The starting design is a helical minibinder of 94 residues that rests its first two helices, and the loop between them, against a bacterial YdhG-like domain-containing protein. All structures and effects described here are computed predictions, not measurements.

Target sequence: MKTYDSISAYIEACPAEHRTLLEQLRAIIQKNVPTAQETISYGIPTFKLRGNLIHFGLAKKHIGLYPGAAAVEAFKEALGAYKTSKGAIQLPLEEELPIGLIEDILRFSVAAQTKSA

Starting binder sequence: QNKLEELQEKMKETMKENKEAMKEVFKEEFGSDAFLKMFSNFDNKEDLQDFIEFVENLMDDHLSPEQKEDVREFMDLPFEDMKKIMKEVKKVLQ

Backbone model:
């Protein structure tokens, strides 16, 4: 498995046509959770507060967004247009990011980690 | 103890039964089958628990209720016991 030293290195290794979308997703997370630590976990971009807050990664036809099972369940109705699994959301590469929904998911996950601390 | 060895065998069997499905899920999500190296060493219990939960969520549709209960039991073990079991599970994946 190829490992990366940073989210920047991960995105630079991705095909050029997808880098802007990946950087937009990164920027949304940075803006909404400026205290989160950027790292690489499981070979993919990860943001940490006390624990893993959210991951994302490039697949063949989508960006995988991994906010965890609680977030996916909490936003199940709003996520009706997206393919989801218990802890994952598939964001199609040919669509704009659902900025507001991603921001709502981030606020939910931050609240969950603050509550459990 | 005998209960730890029983859980170890259950976790090895779960991995053996789901190995091919896991390869396909990881390939679809990450574009590679390098998930075997993701089962490497972890520095603390919390990071290992986070990883196992991440994998369990990806594999939710493939795991039986019994297998999910075994994962929960594994997650409650002392870290040293978790590492021992993960070492054996890694052999099954190779």
């Amino acid at each position: 498995m190829k490992t990366y030293d940073s989210i920047s290195a991960y995105i630079e290794a991705c095909p050029a046509e997808h880098r802007t979308l990946l950087e937009q997703l990164r920027a949304i997370i940075q803006k909404n959770v400026p205290t989160a630590q950027e790292t690489i976990s499981y070979g993919i971009p990860t943001f940490k507060l006390r624990g893993n807050l959210i991951h994302f990664g490039l697949a063949k036809k989508h960006i995988g967004l991994y906010p965890g099972a609680a977030a996916v369940e909490a936003f199940k109705e709003a996520l009706g247009a997206y393919k989801t699994s218990k802890g994952a959301i598939q964001l199609p590469l040919e669509e704009e990011l659902p900025i507001g929904l991603i921001e709502d998911i981030l606020r939910f996950s931050v609240a969950a980690q603050t509550k459990s601390a | 103890q005998n209960k730890l060895e029983e859980l170890q065998e259950k976790m090895k069997e779960t991995m053996k039964e789901n190995k091919e499905a896991m390869k396909e899920v990881f390939k679809e999500e990450f574009g590679s089958d390098a998930f075997l190296k993701m089962f490497s060493n972890f520095d603390n219990k919390e990071d290992l628990q986070d990883f196992i939960e991440f994998v369990e969520n990806l594999m939710d549709d493939h795991l039986s209720p019994e297998q999910k209960e075994d994962v929960r039991e594994f997650m409650d073990l002392p870290f040293e016991d978790m590492k021992k079991i993960m070492k054996e599970v890694k052999k099954v994946l190779q």

From binder helix 1, E29 hydrogen-bonds to target Y66, and F30 lies against target I44 and Y66. The loop covers target M1 and Y42. From helix 2, F51, F54 and L58 meet a patch formed by target Y42, H55 and Y66, while N57 and D60 reach target K86. Each trial alters the baseline, meaning the best design so far.

## Trial 1

E29R, A34I and L58W replace the binder's hydrogen-bond partner for target Y66, a loop contact with target M1 and a nonpolar contact with Y66. The variant is predicted to bind far worse and has no reliable placement. Charge reversal or added bulk near Y66 could be responsible, but the mutations cannot be separated.

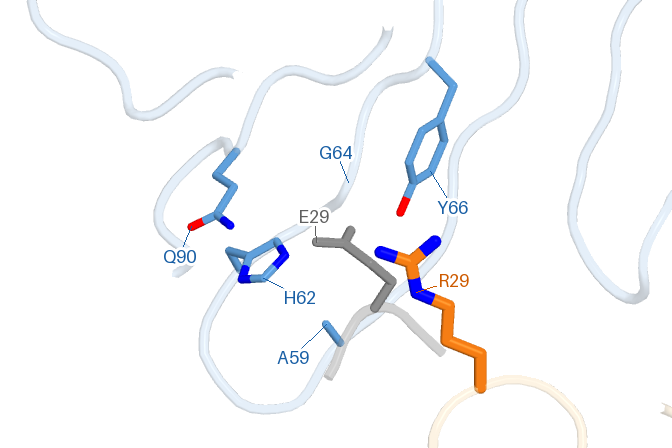
E29R overlaid on the baseline pose near target H62, Y66 and Q90, with the old side chain gray, the new one orange and target residues blue. In every panel, a dashed line is a polar contact in that particular model; some don't hold up in repeat predictions, and the text doesn't count them.

## Trial 2

F51Q and F54I remove two binder aromatic rings. F51 lies against target Y42, with a backbone hydrogen bond to it, and F54 touches target Y42, H55 and Y66. The pair is expected to hurt greatly, and the binder's position becomes uncertain. A polar amide and a branched aliphatic group probably cannot replace flat rings on this aromatic patch.

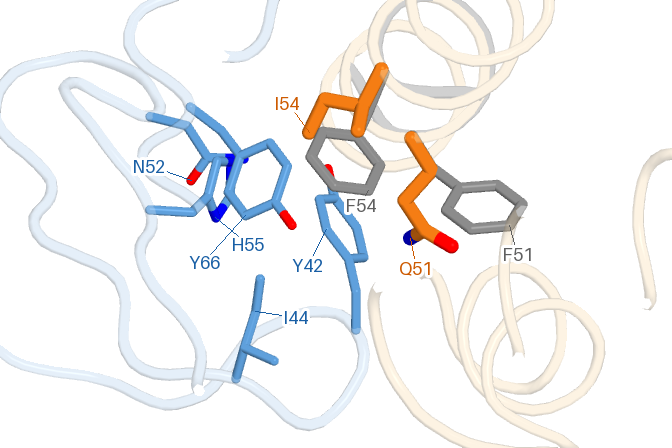
F51Q and F54I overlaid on the baseline pose near target Y42, H55 and Y66.

## Trial 3

D47R reverses a binder charge that pairs with target K48, while F54L removes the ring beside target Y42, H55 and Y66. Predicted binding is much worse, with no dependable arrangement of the chains. Repulsion from K48, loss of the ring or both could explain this.

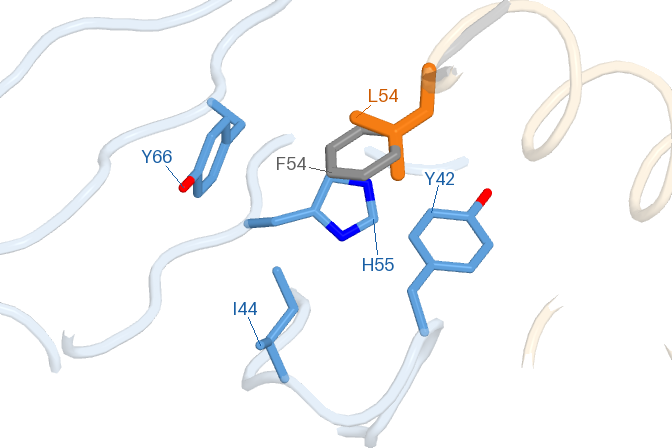
F54L overlaid on the baseline pose near target Y42, H55 and Y66.

## Trial 4

E29Q neutralizes the binder glutamate bonded to target Y66, and F54L again replaces the ring on the aromatic patch. This combination is expected to hurt severely. No trustworthy complex emerges. Glutamine can still hydrogen-bond, so suspicion falls on the recurring change at position 54, although the lost charge may also matter.

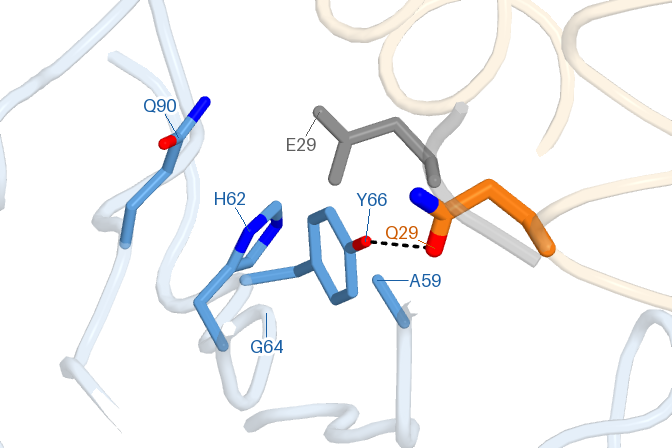
E29Q with target H62, Y66 and Q90.

## Trial 5

F30Y adds a hydroxyl to the binder ring that touches target I44 and Y66. With this mutation alone, the design is predicted to bind far worse and cannot be placed with confidence. The site may lack room or a bonding partner for a polar group at the tip of the ring.

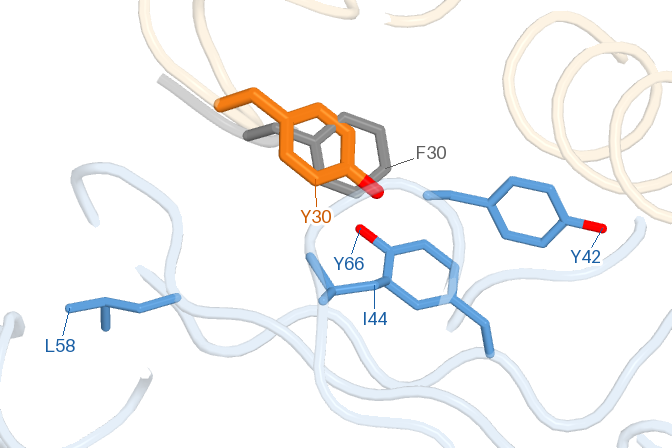
F30Y with target Y42, I44 and Y66.

## Trial 6

F54L is paired with N57D, which puts an acid in place of the binder amide resting against target K86. The variant is predicted to bind worse.

D57 touches target S85 and K86, and hydrogen-bonds to S85 and the backbone of K86 and G87. However, L54 reaches only target Y66, and binder L58 loses its contact there. The new polar bonds apparently do not make up for the thinner packing.

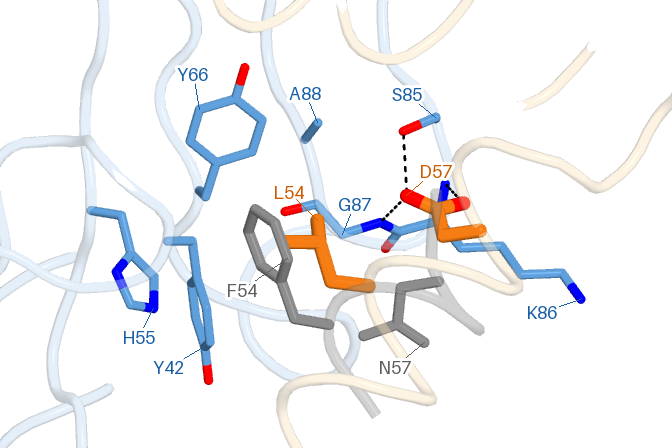
N57D and F54L with target Y42, H55, Y66, S85, K86 and G87.

## Trial 7

The mutations are F30L, K37Q and S40E. Binder F30 touches target I44 and Y66, K37 touches target M1, and S40 has no lasting target contact. Together they are expected to help, and all are carried forward.

L30 and Q37 keep their predecessors' partners, E40 makes no stable contact, and binder E29 gains a backbone hydrogen bond to Y66. A compact leucine may let helix 1 settle more closely, though the credit belongs to the set.

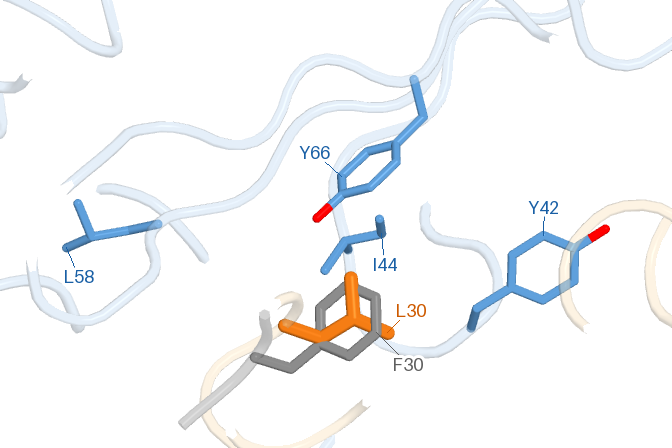
F30L with target Y42, I44 and Y66.

## Trial 8

L30M puts a more flexible chain where the binder meets target I44 and Y66. Predicted binding is essentially unchanged, so the baseline keeps leucine. M30 touches only I44, and binder E29 loses a hydrogen bond to Y66. Nonpolar contact with I44 may be enough at this position.

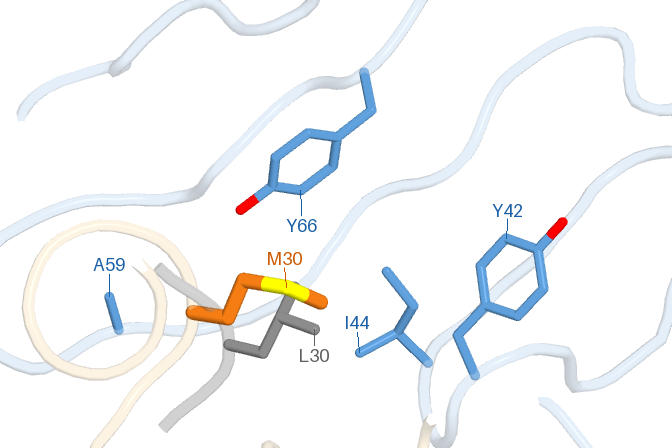
L30M with target I44 and Y66.

## Trial 9

F26V shrinks a binder helix 1 residue with no steady hold on the target, and A34N makes a loop residue beside target M1 polar. The result is predicted to bind better and becomes the baseline. V26 stays off the interface and N34 still touches M1, so the contacts do not explain the gain.

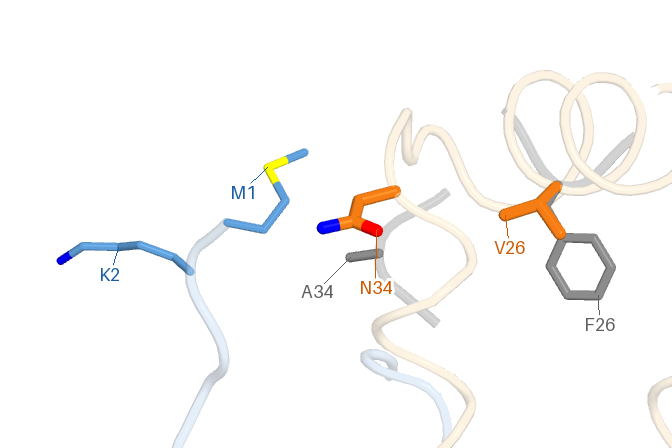
A34N and F26V with target M1 and K2.

## Trial 10

S32L enlarges a binder loop residue that only grazes target M1. This mutation is expected to help and is retained. L32 lightly brushes target Y42 and G43, and binder E29 gains a hydrogen bond to target Q90. With such faint direct contact, leucine may act by adjusting how the loop and the adjoining helix sit.

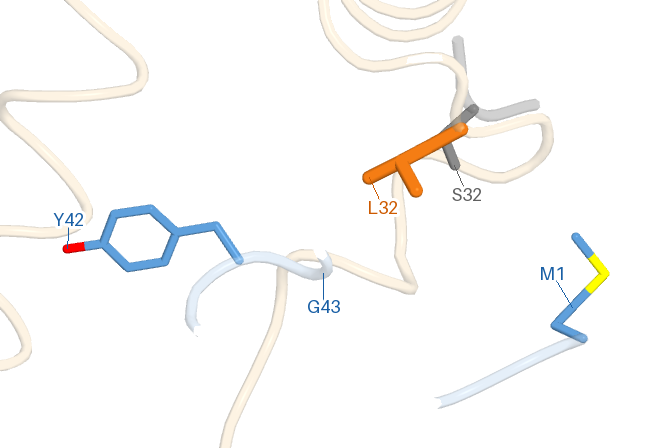
S32L with target M1, Y42 and G43.

## Trial 11

N34S and Q37K alter the binder loop. In the baseline, N34 just reaches target M1, while Q37 lies against M1 and hydrogen-bonds to the backbone of target K2. The pair makes no appreciable difference to predicted binding and is not kept.

S34 has no persistent contact, K37 moves to target T3, and the bond between binder E29 and target Q90 disappears. These particular contacts therefore seem dispensable.

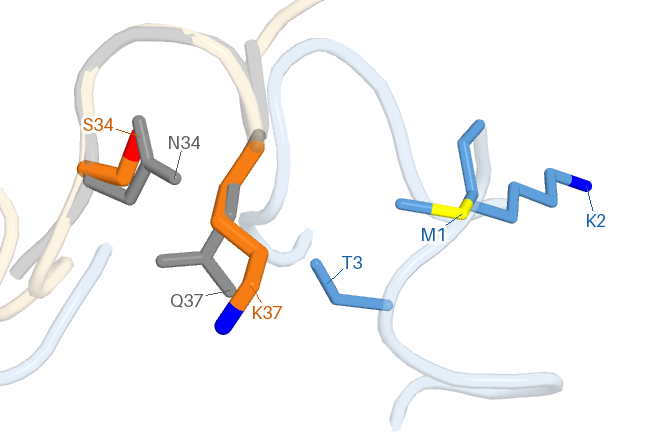
Q37K and N34S with target M1, K2 and T3.

## Trial 12

D33T and F35P change binder loop residues that have no sustained contact with the target. The variant is predicted to bind better, and both mutations join the baseline. Neither new residue engages the target, but binder Q37 gains contact with target T3. Proline restricts the backbone and might steady the loop, although its effect is not isolated from that of threonine.

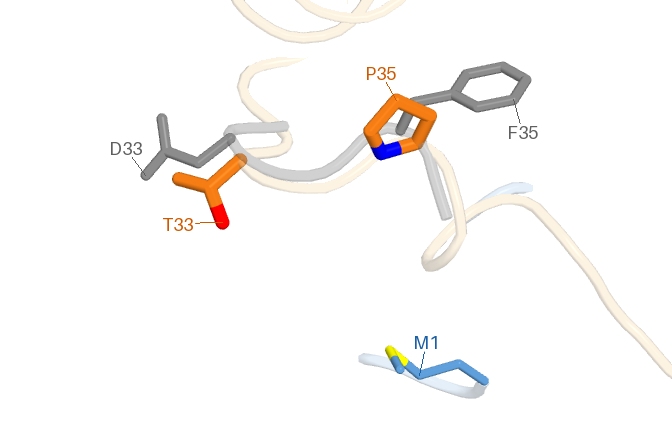
D33T and F35P with target M1.

## Trial 13

F54L is now made alone, replacing the binder ring that touches target Y42, H55 and Y66. It is expected to hurt badly.

L54 keeps Y42 and Y66 but loses H55, and binder E40 comes to touch Y42. Leucine probably lacks the reach and flat face needed to span the patch. This mutation may thus account for much of the predicted loss in trials 3, 4 and 6.

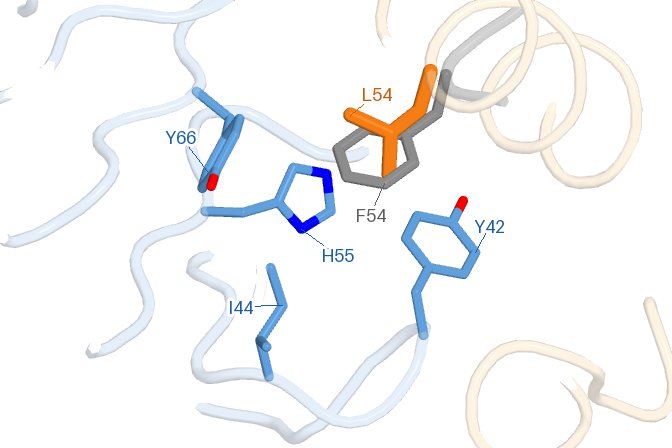
F54L with target Y42, H55 and Y66.

## Trial 14

A21T in binder helix 1 and K87D in helix 4 change residues without regular target contacts. The design is predicted to bind about as well as the baseline, which stays in place. Both new side chains remain off the interface, consistent with the lack of effect.

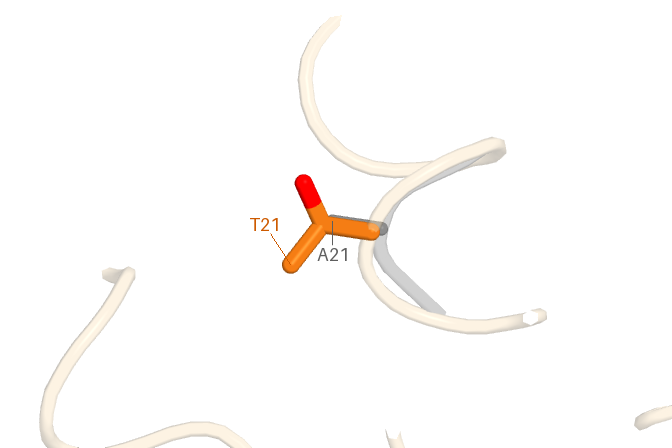
A21T, with no target residue near enough to be drawn.

## Trial 15

L30W, M38W and N57R enlarge binder residues that touch, respectively, target I44 and Y66, target Y42, and target K86. Predicted binding becomes far worse, and the model finds no convincing fit. The tryptophans may crowd the interface and arginine may repel K86, but their shares are unknown.

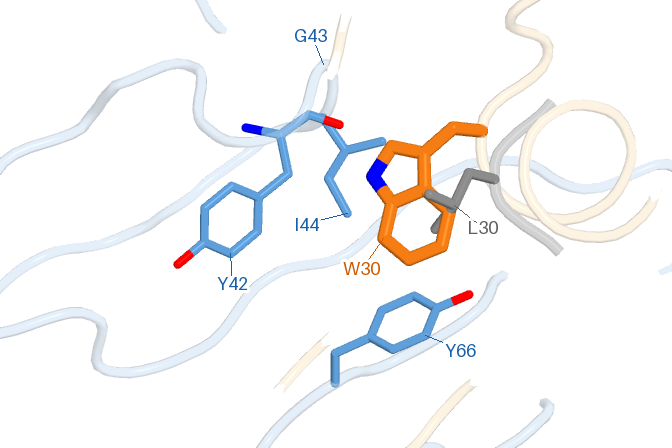
L30W overlaid on the baseline pose near target Y42, I44 and Y66.

## Trial 16

E29P, L30H and L58R all lie near target Y66. Binder E29 has a backbone hydrogen bond to it, L30 touches it and target I44, and L58 skims it. The set is expected to hurt greatly, leaving the binding geometry unresolved. Proline may distort helix 1, while histidine and arginine bring polarity to nonpolar contacts. Any of these could contribute.

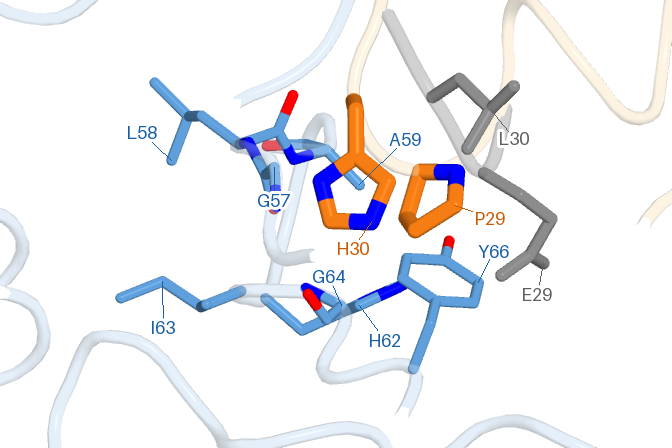
L30H and E29P overlaid on the baseline pose near target A59, H62 and Y66.

## The resulting design

The best design comes from trial 12 and carries F26V, F30L, S32L, D33T, A34N, F35P, K37Q and S40E. It is predicted to bind far better than the start, with a confidently modelled interface.

Final binder sequence: QNKLEELQEKMKETMKENKEAMKEVVKEELGLTNPLQMFENFDNKEDLQDFIEFVENLMDDHLSPEQKEDVREFMDLPFEDMKKIMKEVKKVLQ

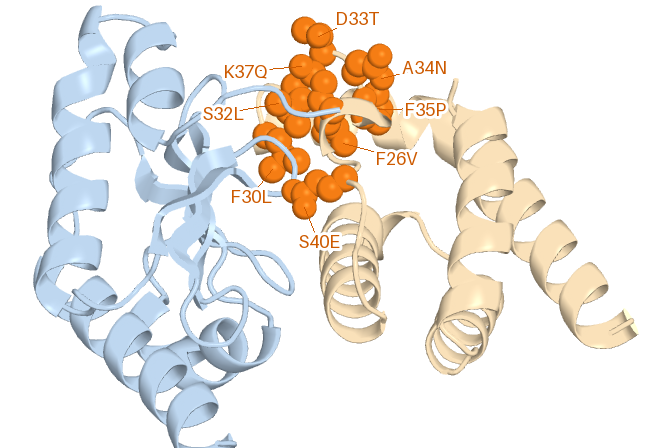
The whole final complex, with the target pale blue, the binder pale orange and side chains that differ from the start as orange spheres.

The predictions favor a binder that covers target Y42, I44, H55 and Y66 with well-fitted nonpolar groups. The clearest needs are phenylalanine at binder position 54 and a hydrophobic residue at position 30, where leucine and methionine perform alike. Binder F51 and M38 cover Y42, E29 makes a backbone hydrogen bond to Y66, and N57 and the acidic D60 meet target K86, although none of these was changed alone.

In the binder loop, the predictions favor leucine at position 32 and the pairing of T33 with P35, despite little direct contact. The loop also holds the target's N-terminus through Q37 and the F39 backbone, while E40 touches target S41 and bonds to the Y42 backbone. The changes to avoid most clearly are leucine at position 54 and tyrosine at position 30. Tryptophan near the aromatic patch and arginine near target K48 or K86 are also suspect, though only from mutations made in combination.